The target is FAD:protein FMN transferase from Bifidobacterium.

Target sequence: MGDMTDSAERVPHILPLPHALGTGIIIETGQILSDGNQAAIKQFIDEYESALSRFRDDSLVGRMRTASHGGTFDFPDWAVELFDLYDRLFEATAGAIDPCVGATLIQLGYARSFEQQMLEQQTLERQTFEHRTLDHQAHARNSKSAQSKSPTNPSPTNWDSYRTRITWRDIERHGTTLVTHAPVALDFGAAGKGYAVDLLAEQLQTTAAQSFVIDAGGDMLIHGRQRPITIALENPLDLTQAVGTASITEGALCASAPSRRHWTAHNGQQVHHLINALDGQPVDEVTATWVSVTPQTGRQQPFPTATADGLATALFTTSPARLRAYFDFECALLYADHTAAQSAAFPGAFFTEDR

Starting minibinder: MAKLYYNNLEQLKEILKKAGIDPDKIEILQADYFDNKNIYYLLYEDEDGLFVSKITVDKDGNAEEEILGKVKDYEEFLEKYEELFDLGLKNR

This is the structural model for those sequences.
């Protein structure tokens, strides 16, 4: 028994939440969770989705989207830290990470720096590669509804939607209260799943569980392990294959790739760039990112999984050097030509076949 | 066929020694490795200041440092050298 792995002698306790946050969450603990703790976890997930799900009209985000004259929206107390994280992500990326969907104010020609707009356009082109693929699938699936002409078209009935599209910087905020004056569509998908993981981890740390792993669709938080776990760096084009591995005892590892990104996409311009990439020279395009955030002695980053999740998305548009002015992290990138790069302290490596 | 991955931090220390840099006399603030060019870009500090350098490793394993410049702080580093450490956009 001592020569076997700890997992062979210790039976891990698994709590699957197969539909949580859209992709499901798997919680593995070193101690069994009581029925009360499991119920509290499920209640938290329900509360989280009732605040932040953009797919529900009755969520806070859903009500903000449909409020014709805006309003005052009181988010749960825990939301303030997510809002603060998005302030930093927005600043660090010069607005490329923006929970406000479809920045209509930019499209209507409100005064913004021309250089900032050009940089944001180039950033969005790279950020939305996966979203172009998903939009193509969605248009094929929903062709009849697109032909029925939703009122989001820039026809005369769409002038109000143009007037209401704003950036995250424009939203008035007082603690956990957001104040709007027009409909605002928010999407916290860049860091929202990782933030839910961090809040679940806080909840688990109040239980008898001394160690746990939270896996939300491949975005992971590892706590209290004696031995590192090996995590596959998945090939974005074939999820049954790995391009490398990471080895983690404590901290977060998050990934972003075309099939796993959350986007505030702008459909028309991205189609042109996809066509050019297919017709021309190979592009120097990042096709997958990984971010590791671990605690450091004498210093703590309070939301490591939210941070890693948001940064994995931000790396499609913003250099690691610029992001490091705002965050401590390690990263790895895979390019379209199958070459790779990484920070030297990233806790993993890509497989090398021929050099 | 997959190979075992390397401990990249230990590999960097050996590369530094081959380039004539004592890794115990510097503090490495940022180091990025580019697989397709076998190049490291470094931001490091020693007693003389904060430096940006490029270490090229040839096919025989020889390493050579080219000091690209000295910067006052991280803000000047970004202004002058961010594109070298932009892992996806400028170093192809």
């Amino acid at each position: 028994m001592g020569d076997m792995t700890d997992s062979a002698e210790r039976v891990p306790h698994i709590l699957p939440l197969p539909h949580a946050l859209g992709t499901g969450i798997i919680i593995e603990t070193g101690q069994i969770l009581s029925d009360g703790n499991q119920a509290a976890i499920k209640q938290f997930i329900d509360e989280y989705e009732s605040a932040l799900s953009r797919f529900r009209d009755d969520s806070l985000v859903g009500r903000m989207r449909t409020a014709s004259h805006g309003g005052t929206f009181d988010f749960p107390d825990w939301a303030v830290e997510l809002f603060d994280l998005y302030d930093r992500l927005f600043e660090a990326t010069a607005g490329a990470i923006d929970p406000c969907v479809g920045a209509t104010l930019i499209q209507l020609g409100y005064a913004r720096s021309f250089e900032q707009q050009m940089l944001e356009q180039q950033t969005l082109e790279r950020q939305t590669f996966e979203h172009r693929t998903l939009d193509h699938q969605a248009h094929a699936r929903n062709s009849k509804s697109a032909q029925s002409k939703s009122p989001t078209n820039p026809s005369p009935t769409n002038w109000d939607s143009y007037r209401t599209r704003i950036t995250w910087r424009d939203i008035e905020r007082h603690g956990t209260t957001l104040v709007t004056h027009a409909p605002v569509a928010l999407d916290f998908g860049a860091a929202g799943k990782g933030y839910a993981v961090d809040l679940l981890a806080e909840q688990l740390q109040t239980t008898a569980a001394q160690s746990f792993v939270i896996d939300a669709g491949g975005d992971m938080l590892i706590h209290g392990r004696q031995r590192p776990i090996t995590i596959a760096l998945e090939n974005p084009l074939d999820l049954t294959q790995a391009v490398g591995t990471a080895s983690i005892t404590e901290g977060a590892l998050c990934a972003s790739a075309p099939s796993r990104r959350h986007w505030t996409a702008h459909n028309g311009q991205q189609v042109h760039h996809l066509i050019n990439a297919l017709d021309g020279q190979p592009v120097d395009e990042v096709t997958a990112t990984w971010v590791s955030v671990t605690p450091q002695t004498g210093r703590q980053q309070p939301f490591p999984t939210a941070t890693a999740d948001g940064l994995a998305t931000a790396l499609f548009t913003t250099s690691p050097a610029r992001l490091r002015a705002y965050f401590d992290f390690e990263c790895a990138l895979l390019y379209a030509d199958h070459t790779a790069a990484q920070s030297a302290a990233f806790p993993g490596a890509f497989f090398t076949e021929d050099r | 066929m997959a190979k075992l991955y390397y401990n990249n931090l230990e590999q960097l220390k050996e590369i530094l020694k081959k380039a004539g840099i004592d890794p115990d006399k510097i503090e490495i603030l940022q180091a990025d490795y580019f697989d397709n060019k076998n190049i490291y870009y470094l931001l490091y500090e020693d007693e003389d200041g904060l430096f940006v350098s490029k270490i090229t490793v040839d096919k025989d394993g020889n390493a050579e440092e080219e000091i690209l410049g000295k910067v006052k702080d991280y803000e000047e580093f970004l202004e002058k050298y961010e594109e070298l450490f932009d892992l996806g956009l400028k170093n192809r």

Every structure and binding effect here comes from computation, and none has been measured.

Q: Hey, Q30F in the binder's first strand: good idea or bad idea for binding?

A: Bad idea; predicted binding drops. Q30 rests against the target's A321 and R324, whereas the phenylalanine variant cannot be placed reliably. A rigid ring may fit here less easily than a flexible, polar side chain. The starting design remains the template, the best so far and the basis for the next round.

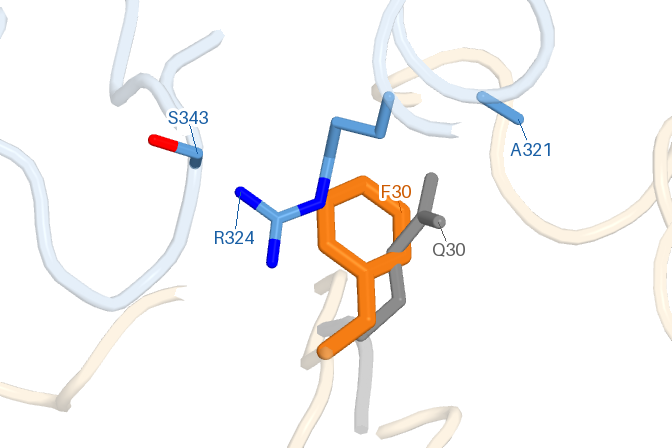
Q30F beside target A321, R324 and S343, with the old side chain gray, the new one orange and target residues blue. Each close-up shows one of several predicted models, with close polar atoms joined by dashes; only those that persist from model to model count as bonds in the text.

Q: Would the D35V variant bind the target less well than the template?

A: No, it is predicted to bind far better. This loop position gives up a salt bridge to target R355, but valine packs against target A340 and forms a backbone hydrogen bond with it. Binder N36 also gains a bond to that backbone. Valine favors extended conformations, so it may lengthen the pairing between the binder's strand and the target's. D35V is kept.

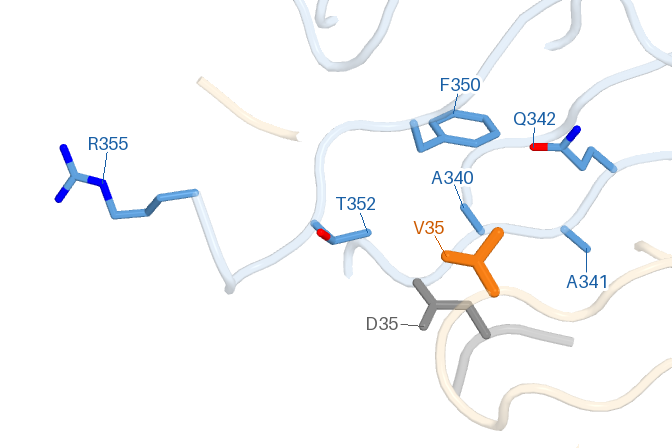
D35V with target A340, A341, Q342 and R355.

Q: Would ordering D32M give me a better binder than I have now?

A: Yes, a better binder is expected. In the template, strand residue D32 only grazes target Q342, S343 and A344. Methionine settles against Q342 and S343 and reaches target P320, probably filling space that the short, charged aspartate cannot. D32M joins the template.

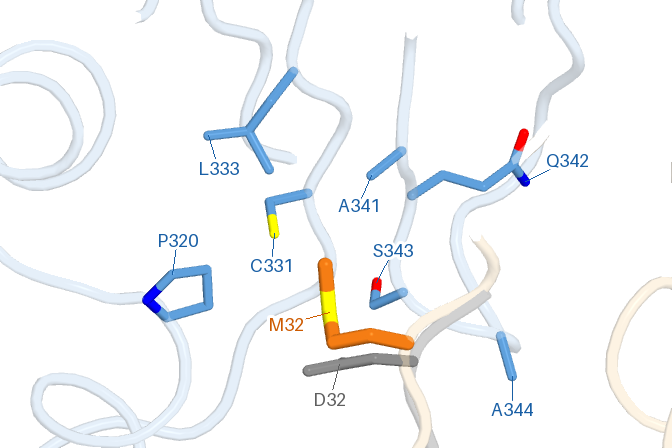
D32M among target P320, Q342, S343 and A344.

Q: Y6R with N8W: good idea or bad idea?

A: Bad idea; computed affinity falls. Loop residue Y6 lies against target S247 and P347 through A349, while arginine finds no lasting partner. In the binder's first helix, W8 keeps a hydrogen bond to the target backbone at G348 and touches A349, but loses the bond to F346. Either loss could be responsible, and neither substitution is kept.

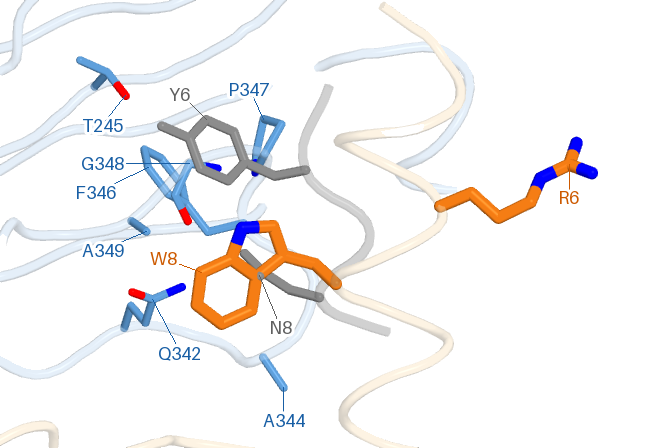
Y6R and N8W near target T245, F346, P347, G348 and A349.

Q: Would a variant with K3M and N8Q bind less well than the template?

A: No, about as well, by prediction. Binder loop position 3 has no stable contact either way. Q8 merely brushes the target, losing asparagine's hydrogen bonds to F346 and G348, which suggests that those bonds are dispensable. The template stays.

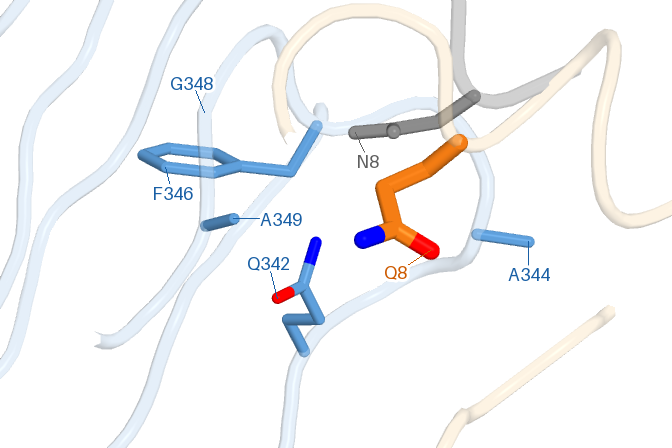
N8Q facing target Q342, F346, G348 and A349.

Q: Would ordering E82D get me a better binder?

A: No, an equivalent one is predicted. From the binder's second helix, aspartate preserves the hydrogen bond to target S319 and the salt bridge to target R322, giving up only packing against S319. The acidic group seems to matter more than its reach. E82 stays.

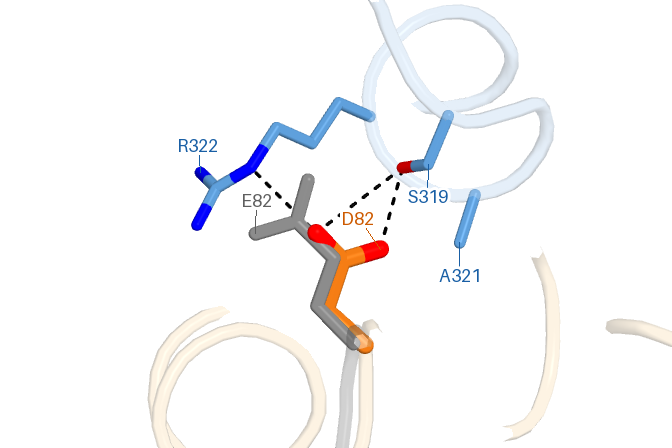
E82D next to target S319, A321 and R322.

Q: Hey, A31F plus N36W: good or bad for binding?

A: Bad; modelled binding drops sharply. Strand residue A31 pairs backbone to backbone with target A344, and phenylalanine replaces that bond with packing against S343 and A344. In the binder's loop, W36 lies along target H338 through A340 but lacks asparagine's hydrogen bond to the A340 backbone. Bulky rings probably disrupt the strand pairing, though their separate effects are unknown. Both are discarded.

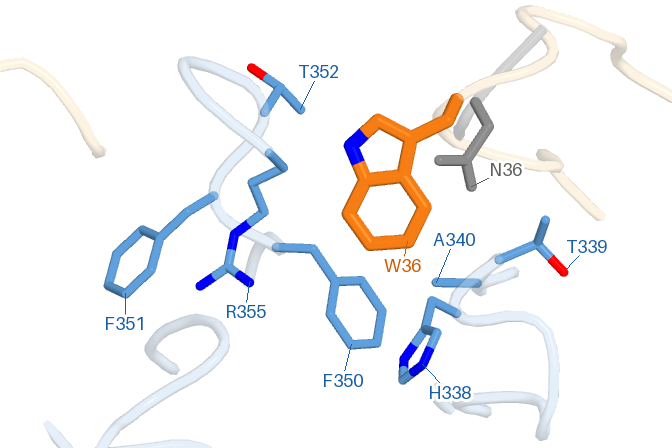
N36W alongside target H338, T339 and A340.

Q: Would the Y33F variant bind less well than the template?

A: No, it is expected to bind about as well. Both rings lean on target Q342, and the backbone hydrogen bond to it persists. The hydroxyl apparently adds little at this strand position, and the template is unchanged.

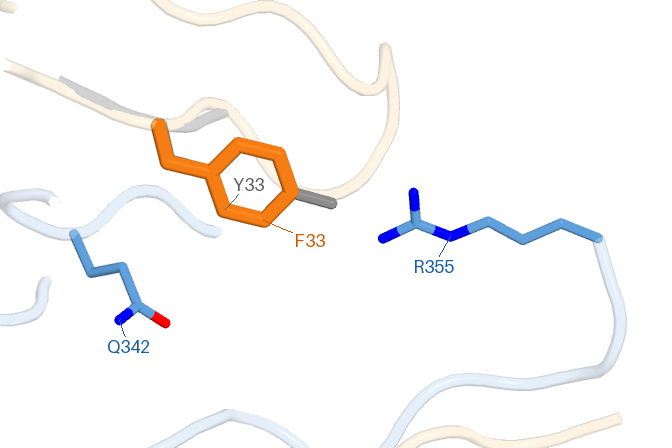
Y33F with target Q342 and R355.

Q: If I order F34N, do I get a better binder?

A: No, a comparable one in the predictions. Strand residue F34 sits against target A341, while asparagine only skims A340. Binder V35 picks up contact with A341, perhaps compensating for the missing ring. F34 stays.

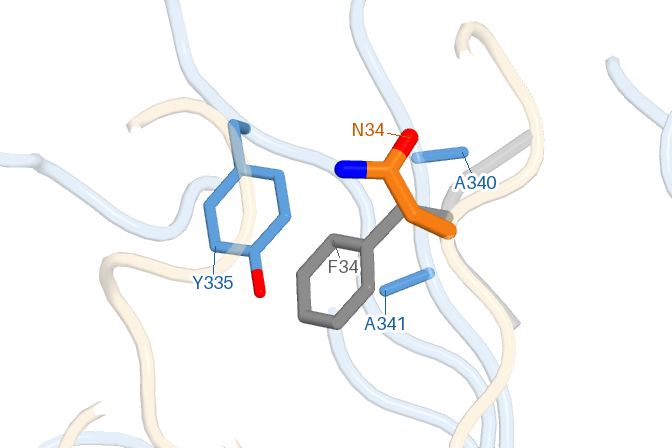
F34N near target Y335, A340 and A341.

Q: How about M1L: good idea or bad idea?

A: Neither, really. Predicted binding holds steady. Neither side chain engages the target consistently from the binder's N-terminus, and the substitution is not carried forward.

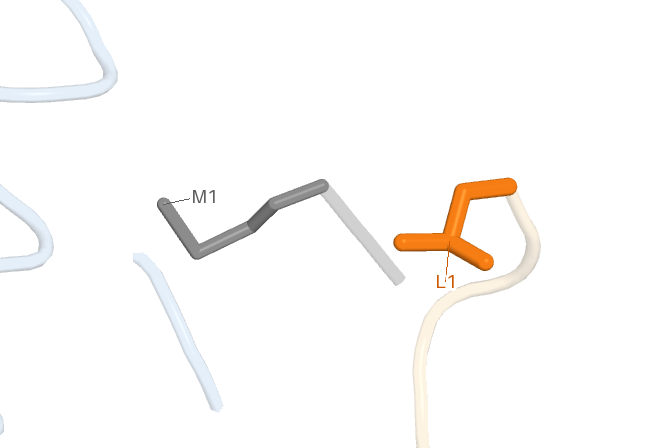
M1L, with the old binder laid onto the new pose and no target residue near enough to draw.

Q: Would L87V weaken binding compared with the template?

A: No, computed binding is about the same. In the template, this loop leucine has no settled contact, and the smaller valine hardly reaches target Y335. Binder L9 gains contact with target A345, with no evident benefit. The template stands.

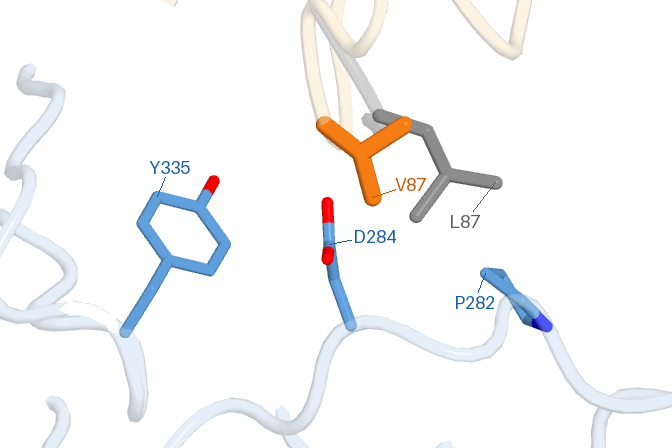
L87V with target P282, D284 and Y335.

Q: Would ordering Y33I with V35T give me a better binder?

A: No, a far worse one is predicted. Both positions keep their backbone hydrogen bonds, but I33 packs against target A344 instead of Q342, and T35 loses valine's packing against target A340. The binder shifts, and its N8 lets go of target F346. Threonine's hydroxyl may suit this spot less well than valine's methyl, but the isoleucine could also be responsible. Neither is kept.

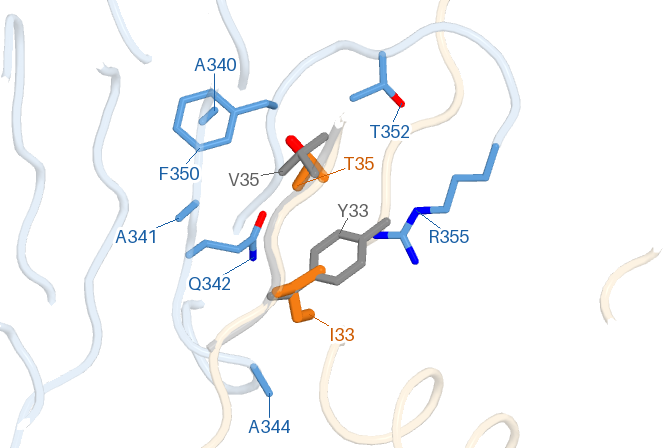
Y33I and V35T opposite target A340, Q342, A344 and R355.

Q: Would a variant carrying Y33D and L87P bind less well than the template?

A: No, it is modelled to bind better. D33 keeps the backbone bond to target Q342 and adds a salt bridge to target R355. P87 rests on target Y335 and may stiffen its own loop. The binder repositions, and its L9 gains a backbone bond to target A344, although some packing is lost, including binder M32 against target P320 and binder V35 against target A340. Either substitution could supply the gain, and both enter the template.

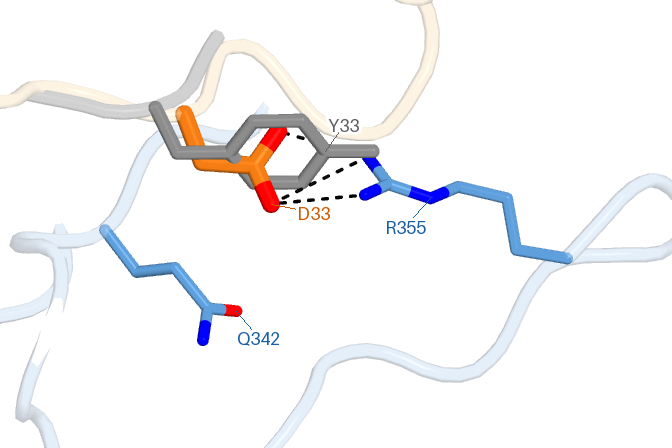
Y33D beside target Q342 and R355.

Q: Hey, Y6W and E82G together: good idea or bad idea?

A: Bad idea; predicted affinity falls steeply. Y6 hydrogen-bonds to target T245 and lies across T245 through S247 and P347 through A349, while tryptophan retains only S247. G82 loses the hydrogen bond to target S319 and the salt bridge to R322, and glycine may also loosen the binder's helix. The binder shifts, and the cost cannot be divided between the substitutions. Both are rejected.

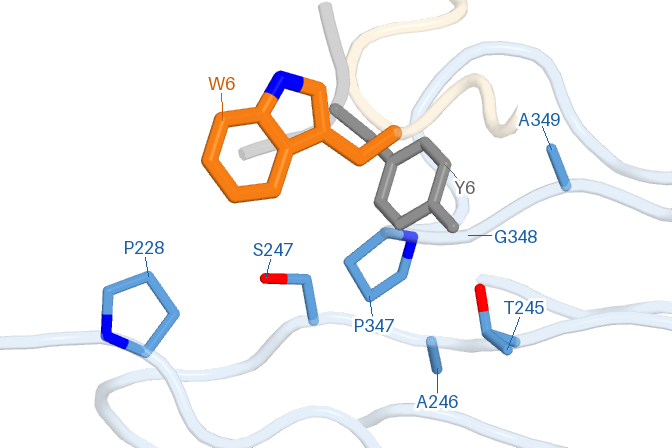
Y6W among target T245, S247, P347 and A349.

The best design overall carries D32M, Y33D, D35V and L87P. It is predicted to bind far better than the start, with a confidently modelled interface.

Final sequence: MAKLYYNNLEQLKEILKKAGIDPDKIEILQAMDFVNKNIYYLLYEDEDGLFVSKITVDKDGNAEEEILGKVKDYEEFLEKYEELFDPGLKNR

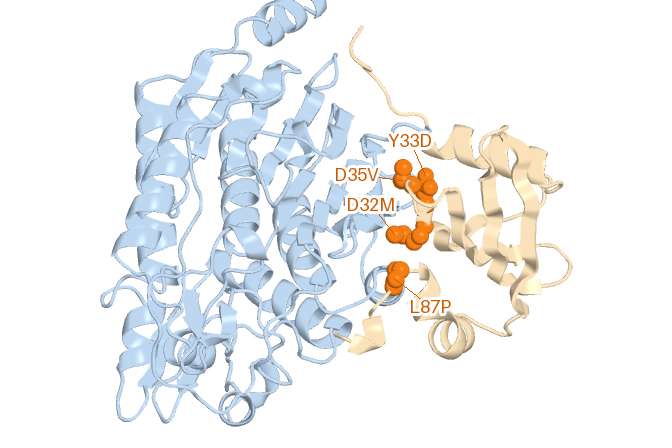
The whole final complex, with the target pale blue, the binder pale orange and side chains that differ from the start as orange spheres.

Against this target, the predictions favor backbone pairing of binder positions 31, 33 and 35 with target A344, Q342 and A340. Valine at binder position 35 and a long, nonpolar methionine at 32 have the clearest support. An acid at 33 facing target R355 and a proline at 87 against target Y335 are supported only as a pair.

The predictions also favor keeping the binder's glutamine at 30 and, on evidence from paired substitutions, its tyrosine at 6, small residue at 31 and hydrogen-bonding asparagine at 36. Either acid serves at 82, facing target S319 and R322. They disfavor phenylalanine at 30 and the combinations that put bulky rings at 31 and 36, join isoleucine at 33 with threonine at 35, or strip contacts from 6 and 82.